An arginine on a helix of bacterial 5-carboxymethyl-2-hydroxymuconate isomerase marks the site considered here, where it meets an aspartate from an antibody Fv. All structures and outcomes below are computed, and none has been measured in a laboratory.

The target sequence: MPNVTIYIPMEQMPCDQRLAELSSDCTKLCTRVLAAELDNVHVIFVDVRHGRGHPVFAEVQYRLETFRTPEVMNRFMEALEDAIARCTGLTARIRCFGYGASNIHARS

The starting antibody: VH: QVQLVQSGAEVKKPGASVKVSCKAFGYTFTNYEIHWVRQAPGQGLEWVGWINPKTGDTNYAQKFQGRVTMTRDTSISTAYMELSRLRSDDTAVYYCARGFADGDLKLIWGQGTMVTVSS VL: DIQMTQSPSSVSASVGDRVTIACRASESVSYFLNWYQQRPGKAPQLLIYAATLLESGVPSRFSGSGSGTDFTLTINSLQPEDFATYYCQQDYKDPPTFGGGTKLEIK

Structure prediction before any mutation:
């Protein structure tokens, strides 16, 4: 963690260059705003069929830390929304889910 | 407590070399880049380069290519910056700084090392 | 390299004043913009990261704004300890680069 999963409609998936830019920006948001170690950052793009709502859905799973305050998370979400808009031209719905260390079981 | 402690002030003549040390305390040395930034008297901050202590990989500002060498000794958690063929405009305070870290959102700066180059 | 331009280079102000310092990047740095305070003879200290977030222990009279290429540091109701030099720094692309600094002097 953080795990960033971005669901993008198949027919609106940006080119590889744009996805590489978005991947880079997401990684930097995790390290610079959430203070995550680079080795713990995971970014995935998923092709989907859009049903209803905003065209893009971004889901972020992160470990709760005292320095990851509501203000920090709000800034992170604003920045992620802007990065998605720049790289895809689409509006994203963003949900960040925080977990205490005792609620995280991890392998490799 | 995270701390970077630098070697003492140096006085050098033009053409000489200087090697500044930066010893890290209170964190895992190999997990974070060490940056070197200098400041001439009355001037702004100038980035010199960084070293990845885990791999030894370096990145130098173009201005310093061929004159700067950054190294580290992981066994004593110490980074080094060596600047050769010194000239008077290399007179500056040289800082080491650790990048952002898990649980610590600020750069950690050493106290600075004054290097004076005079004939 | 991304060039960072600060303005003004110096400001003369009184305790209680509001001061605004500008920083412009030569290309977008998104929000990866930090502000440092440096008192004479001291190492720089982080004030603001990610353009707008206050470092722990920094007084609320400091605020940051902006994204992309244009950024602002604002100090409301200056205190005697705020007379220092302020630097912006981008953390978006290697190499990290600094603005030229803004020296804030007491009138």
């Amino acid at each position: 963690m953080p795990n960033v999963t971005i669901y993008i409609p198949m027919e609106q998936m940006p080119c590889d260059q744009r996805l590489a830019e978005l991947s880079s920006d997401c990684t930097k948001l995790c390290t610079r705003v959430l203070a995550a170690e680079l080795d713990n950052v995971h970014v995935i793009f998923v092709d989907v069929r859009h049903g209803r709502g905003h065209p893009v859905f971004a889901e972020v799973q992160y470990r709760l830390e005292t320095f990851r305050t509501p203000e920090v998370m709000n800034r992170f979400m604003e920045a992620l929304e802007d990065a998605i808009a720049r790289c895809t031209g689409l509006t994203a719905r963003i949900r960040c889910f925080g977990y205490g260390a005792s609620n995280i079981h991890a392998r490799s | 407590q995270v701390q970077l402690v630098q070697s003492g002030a140096e006085v050098k003549k033009p053409g000489a070399s200087v090697k500044v040390s930066c010893k890290a305390f209170g964190y895992t040395f190999t997990n974070y880049e060490i940056h070197w930034v200098r400041q001439a008297p009355g001037q702004g901050l100038e980035w010199v380069g960084w070293i990845n202590p885990k791999t030894g990989d370096t990145n130098y500002a173009q201005k310093f290519q061929g004159r700067v060498t950054m190294t580290r000794d992981t066994s004593i958690s110490t980074a080094y910056m060596e600047l050769s063929r010194l000239r008077s405009d290399d007179t500056a305070v040289y800082y080491c700084a650790r990048g952002f870290a898990d649980g610590d959102l600020k750069l950690i700066w050493g106290q600075g090392t004054m290097v004076t180059v005079s004939s | 390299d991304i060039q960072m331009t600060q303005s003004p280079s110096s400001v003369s102000a009184s305790v209680g004043d509001r001061v605004t310092i500008a920083c412009r990047a030569s290309e977008s740095v998104s929000y990866f913009l930090n502000w440092y305070q440096q008192r004479p003879g001291k190492a720089p200290q982080l004030l603001i990261y990610a353009a707008t977030l206050l470092e722990s222990g920094v007084p609320s009279r400091f605020s940051g704004s902006g994204s992309g290429t244009d950024f602002t540091l604002t100090i409301n109701s200056l205190q005697p300890e705020d007379f220092a030099t302020y630097y912006c720094q981008q953390d978006y692309k290697d190499p990290p680069t600094f603005g030229g600094g803004t020296k804030l002097e007491i009138k």

Numbering runs sequentially along each chain. That arginine is target R32, and its salt-bridge partner is light-chain D91. Each variant is compared with the parent sequence, the best design up to that point.

## Light-chain position 50

What is the verdict on light-chain A50→Y? Unfavourable: predicted binding goes down. This CDR-L2 alanine only grazes target V33 and R75, and the tyrosine variant cannot be placed reliably. The ring may need more room than is available.

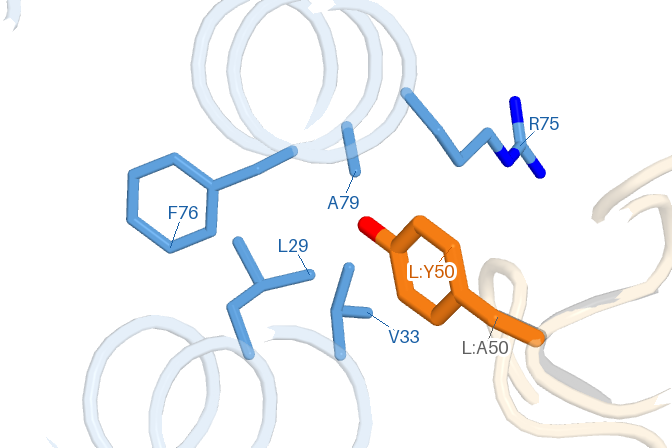
Light-chain A50→Y is overlaid on the earlier pose, with the old side chain gray, the new one orange, and target residues including V33 and R75 blue. These views use one predicted model apiece and draw its polar contacts as dashes; the discussion ignores those that don't recur across predictions.

## Light-chain position 52

Does light-chain T52→S make a weaker binder? No, it is predicted to be stronger, and it joins the parent sequence. Threonine at this CDR-L2 position hardly reaches target R75, whereas serine hydrogen-bonds to it. Losing the methyl group may let the hydroxyl turn toward the arginine.

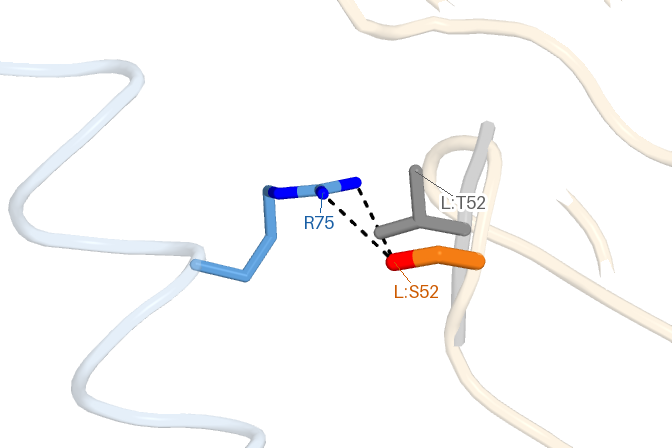
Light-chain T52→S is shown beside target R75.

## Light-chain positions 50 and 52

Does light-chain A50→G with S52→M lose or gain affinity? It loses a great deal in the prediction. In the parent sequence, both the A50 backbone and S52 hydrogen-bond to target R75, while the variant has no dependable pose. Glycine may loosen the loop and methionine lacks a hydroxyl, but their effects cannot be separated.

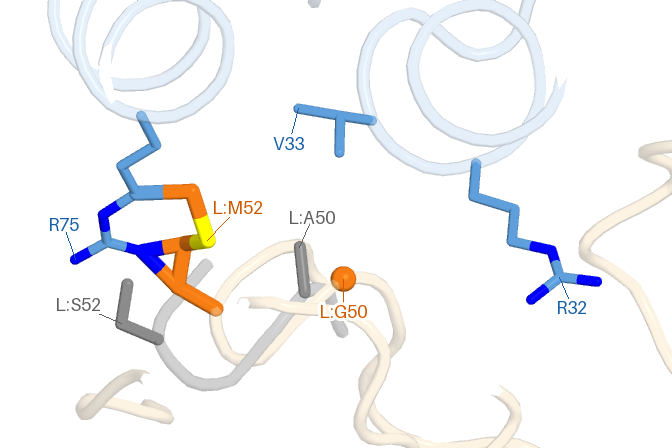
Light-chain A50→G and S52→M appear with target R32, V33 and R75.

## Heavy-chain 105 and light-chain 32

Heavy-chain L105→V with light-chain F32→S: keep or toss? Toss, as modelled binding is far worse. L105 in CDR-H3 only brushes target R32, but F32 in CDR-L1 rests against target K28, L29 and R32. The variant's placement is uncertain. Losing the ring is the likelier cause, though neither mutation is tested alone.

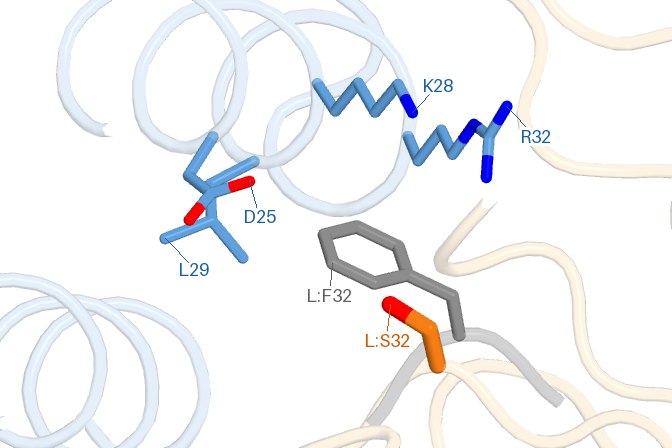
Light-chain F32→S is shown with target D25, K28, L29 and R32.

## Asparagine at light-chain 53

How does light-chain L53→N rate? Very unfavourably: predicted binding falls sharply. This CDR-L2 leucine lies against target E71, V72 and R75, and with asparagine no trustworthy pose emerges. A polar amide probably makes a poor partner for valine and the carbon stems of its charged neighbours.

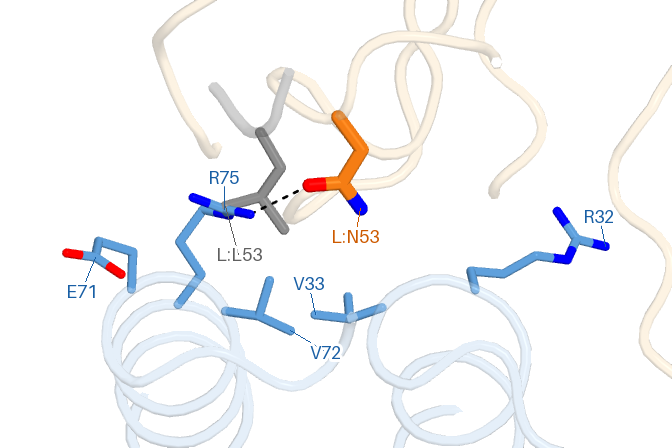
Light-chain L53→N appears near target E71, V72 and R75.

## Heavy-chain position 103

Is the binder weaker with heavy-chain G103→D? Yes, it is predicted to be. Either residue at this CDR-H3 position makes a backbone hydrogen bond to target R32, so the contacts do not explain the decline.

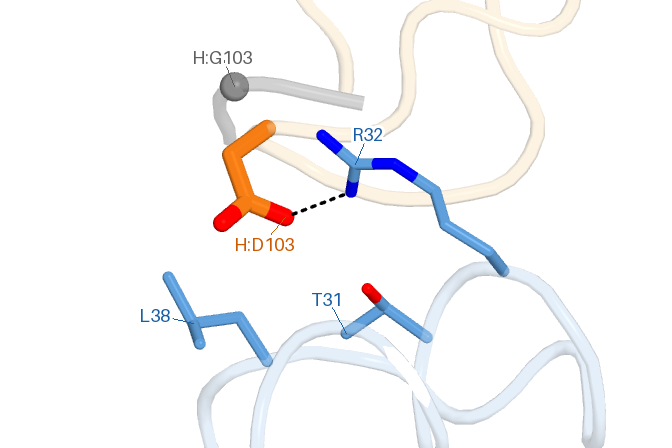
Heavy-chain G103→D is shown with target T31, R32 and L38.

## Phenylalanine at light-chain 53

Does light-chain L53→F gain or lose affinity? It is expected to lose heavily. Leucine's fit against target E71, V72 and R75 gives way to an unresolved pose. Since phenylalanine is also hydrophobic, size and shape seem to matter here as well.

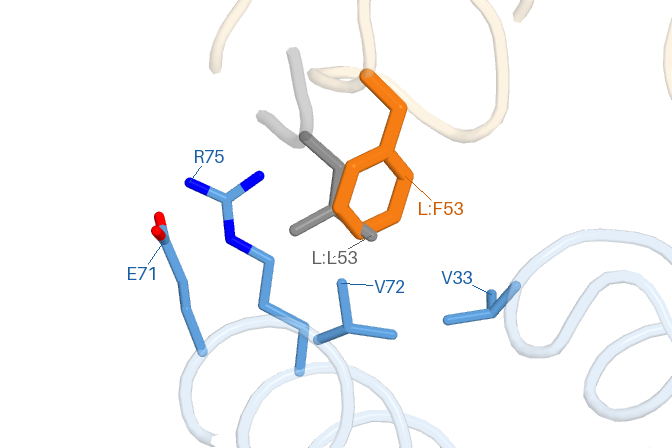
Light-chain L53→F appears with target V33, E71, V72 and R75.

## Light-chain position 31

Light-chain Y31→D: keep or toss? Toss, because predicted binding is much poorer. The CDR-L1 tyrosine covers target R75, A79 and D82 and hydrogen-bonds to D82. The variant cannot be positioned with confidence, but aspartate would remove that broad surface and could bring a negative charge near D82.

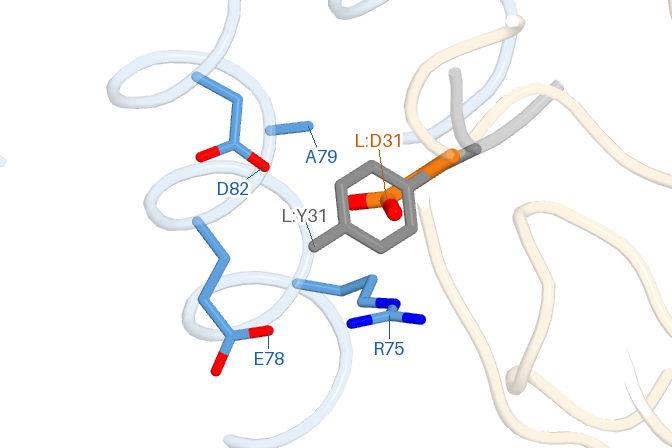
Light-chain Y31→D is shown with target R75, E78, A79 and D82.

## Heavy-chain 104 and light-chain 52

What verdict goes to heavy-chain D104→N with light-chain S52→Q? Neutral: computed binding is about flat, and the parent sequence stays. Asparagine in CDR-H3 leans on target R32 as aspartate does. Glutamine trades serine's hydrogen bond to target R75 for packing, and heavy-chain D102 loses contact with target L38. The hydrogen bond thus appears replaceable, at least in this pairing.

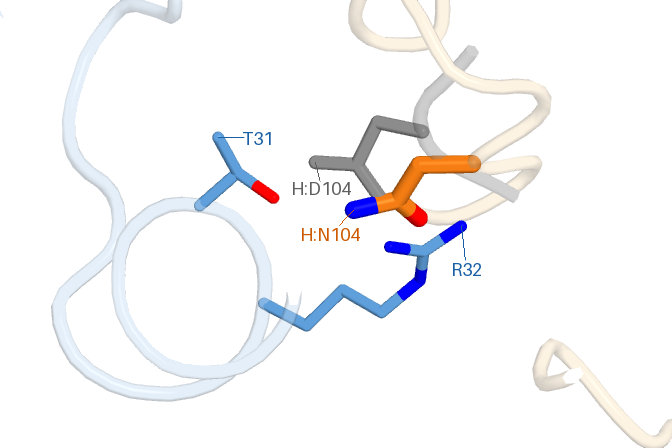
Heavy-chain D104→N appears beside target T31 and R32.

## Heavy-chain 106 and light-chain 52

Do heavy-chain K106→W and light-chain S52→R weaken the binder? Yes, greatly, according to the prediction. K106 in CDR-H3 just skims target R32, and S52 hydrogen-bonds to target R75. No reliable pose shows what replaces them. The new arginine might repel R75, the tryptophan might crowd its loop, or both.

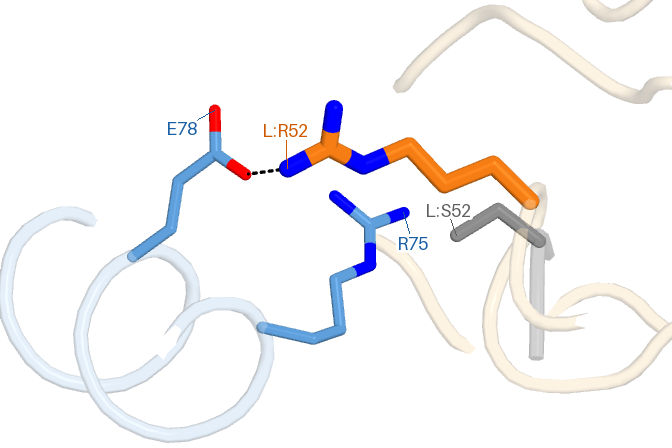
Light-chain S52→R is shown with target R75 and E78.

## Heavy-chain 104 and light-chain 32

Is affinity gained or lost with heavy-chain D104→H and light-chain F32→E? Much predicted affinity is lost, and the pose becomes uncertain. Both original residues lie against target R32, with F32 also covering target K28 and L29. Glutamate could in principle pair with the basic residues, so this result again hints that the ring matters, although histidine may share the blame.

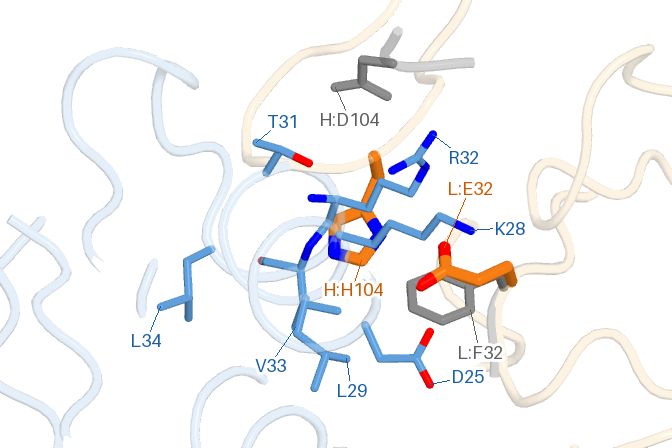
Light-chain F32→E and heavy-chain D104→H are overlaid on the earlier pose near target K28, L29 and R32.

## Heavy-chain 100 and light-chain 53

Heavy-chain F100→W with light-chain L53→K: keep or toss? Toss: modelled binding drops steeply, leaving no convincing pose. F100 in CDR-H3 has no consistent target contact, whereas L53 fits against target E71, V72 and R75. A positive charge beside R75 may be unwelcome, and the earlier leucine replacements cast suspicion on position 53 without clearing the tryptophan.

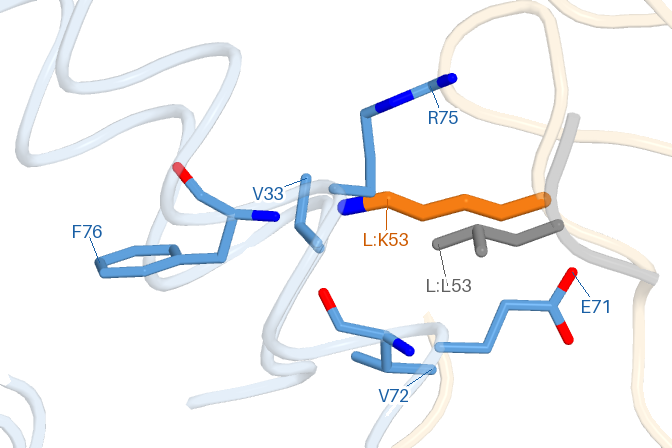
Light-chain L53→K is overlaid on the earlier pose near target E71, V72 and R75.

## Light-chain positions 91 and 92

What is the verdict on light-chain D91→A with Y92→L? Strongly unfavourable for predicted binding. In CDR-L3, D91 holds target R32 through a salt bridge, packing and a backbone hydrogen bond, while Y92 lies against target K28 and hydrogen-bonds to it through the backbone. The variant's pose is unresolved. Losing the salt bridge is a plausible cause, but the pair does not isolate it.

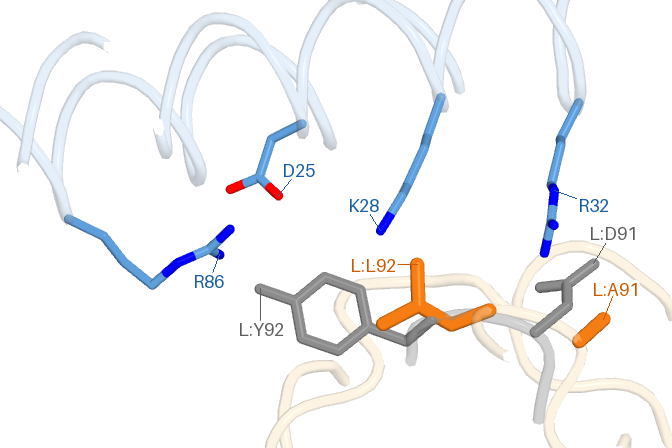
Light-chain D91→A and Y92→L appear with target D25, K28, R32 and R86.

## Heavy-chain 99 and light-chain 92

Do heavy-chain G99→W and light-chain Y92→R make a weaker binder? No, a far stronger one in the prediction, and both enter the parent sequence. Glycine in CDR-H3 has no steady contact, while tryptophan settles against target R32. The arginine gives up tyrosine's contacts with target K28 for salt bridges to target E21 and D25, acids a helical turn apart, despite lying near the positive target R86.

The pose also shifts. Heavy-chain N31 and Y32 now press against target E37, with N31 hydrogen-bonding to it. Heavy-chain D102 leaves target L38, light-chain F32 leaves target R32, and light-chain Y31 loses its hydrogen bond to target D82. New packing and charge pairing may both help, so neither mutation earns sole credit.

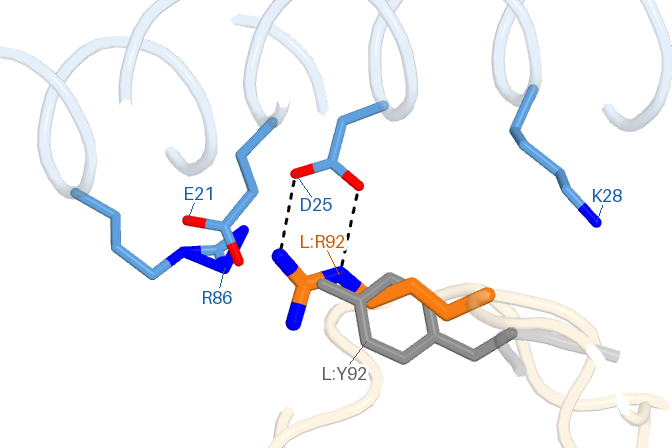
Light-chain Y92→R is shown with target E21, D25, K28 and R86.

## Light-chain position 31 in the shifted pose

Does light-chain Y31→D lose or gain affinity in this new parent sequence? It again loses a great deal of predicted affinity. Tyrosine spans target R75, E78 and A79. Aspartate still touches R75 and A79 and forms a salt bridge to R75, but sits near the negative target D82.

Light-chain S30 gains a hydrogen bond to target R86. However, target R32 loses its salt bridge with heavy-chain E33 and its packing with heavy-chain W99, and target K28 loses its salt bridge with light-chain D94. The tyrosine may therefore help seat the wider interface.

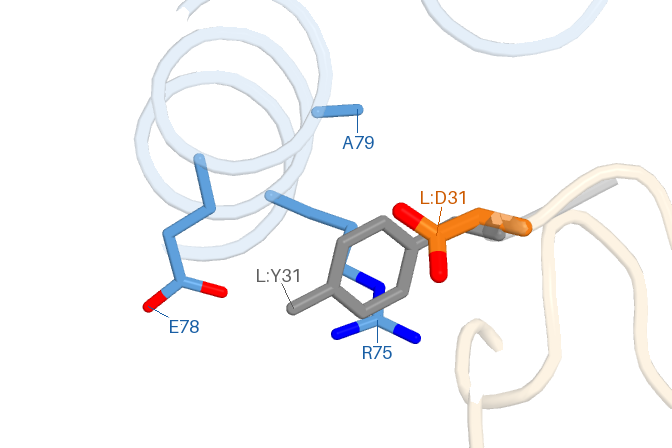
Light-chain Y31→D appears with target R75, E78 and A79.

## Heavy-chain 31 and light-chain 93

Heavy-chain N31→Y with light-chain K93→N: keep or toss? Either, as predicted binding is about the same, so the parent sequence stands. Tyrosine in CDR-H1 keeps the packing against target E37 but drops the hydrogen bond. Asparagine in CDR-L3 gives up lysine's salt bridge to target E21 and merely grazes target K28. Light-chain F32 also loses contact with target D25, and light-chain D94 its salt bridge to K28. The contacts do not explain why these losses cost so little.

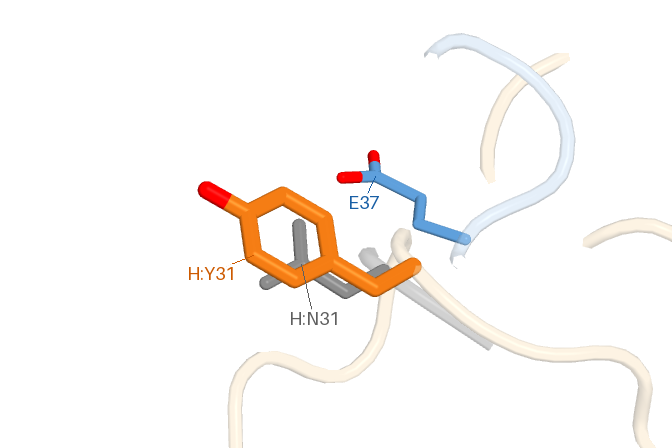
Heavy-chain N31→Y is shown beside target E37.

## Heavy-chain position 101

What verdict does heavy-chain A101→G receive? Favourable: predicted binding goes up, and the mutation is kept. Either residue at this CDR-H3 position only brushes target A35, and heavy-chain D102 loses a backbone-to-backbone hydrogen bond with A35. Glycine may let the loop relax, but the contacts do not account for the gain.

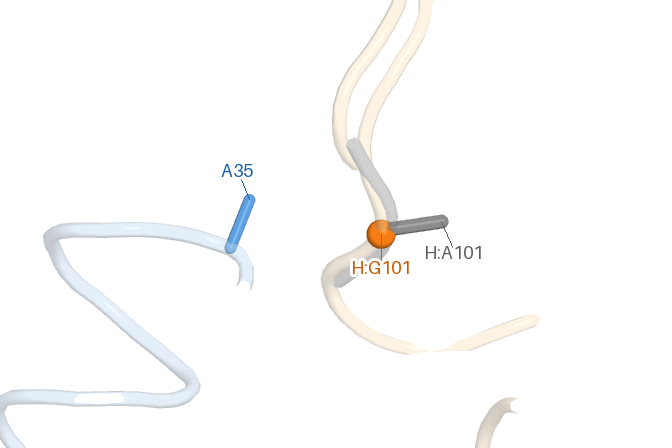
Heavy-chain A101→G appears beside target A35.

## What does this target want from a binder?

The best design overall carries light-chain T52→S and Y92→R with heavy-chain G99→W and A101→G. It is predicted to bind far better than the start, with a confidently modelled interface.

Its sequence: VH: QVQLVQSGAEVKKPGASVKVSCKAFGYTFTNYEIHWVRQAPGQGLEWVGWINPKTGDTNYAQKFQGRVTMTRDTSISTAYMELSRLRSDDTAVYYCARWFGDGDLKLIWGQGTMVTVSS VL: DIQMTQSPSSVSASVGDRVTIACRASESVSYFLNWYQQRPGKAPQLLIYAASLLESGVPSRFSGSGSGTDFTLTINSLQPEDFATYYCQQDRKDPPTFGGGTKLEIK

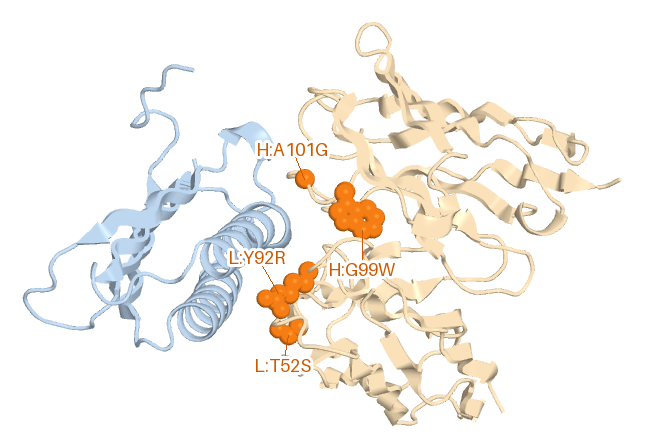
The whole final complex shows the target in pale blue and the binder in pale orange, with side chains that differ from the start as orange spheres.

The predictions favor surrounding target R32 with acids and aromatic rings: light-chain D91 and heavy-chain E33 supply the charge, and heavy-chain W99 and F100 the packing. Nearby, light-chain R92 and K93 face the acidic patch of target E21 and D25, while light-chain D91 and D94 pair with target K28.

Around target R75, they favor a small residue at light-chain 50, serine at 52, leucine at 53 and tyrosine at 31. Light-chain F32 appears worth keeping over target K28 and L29, though it is only changed in paired mutations. Glycine is preferred to the alternatives tried at heavy-chain 101 and 103, whereas heavy-chain 31 and light-chain 93 seem more tolerant.

The predictions argue against bulk at light-chain 50, polar or aromatic replacements at 53, and trading the rings at 31 and 32 for small or acidic side chains. As light-chain Y31→D suggests, a new salt bridge need not repay the loss of well-fitted packing.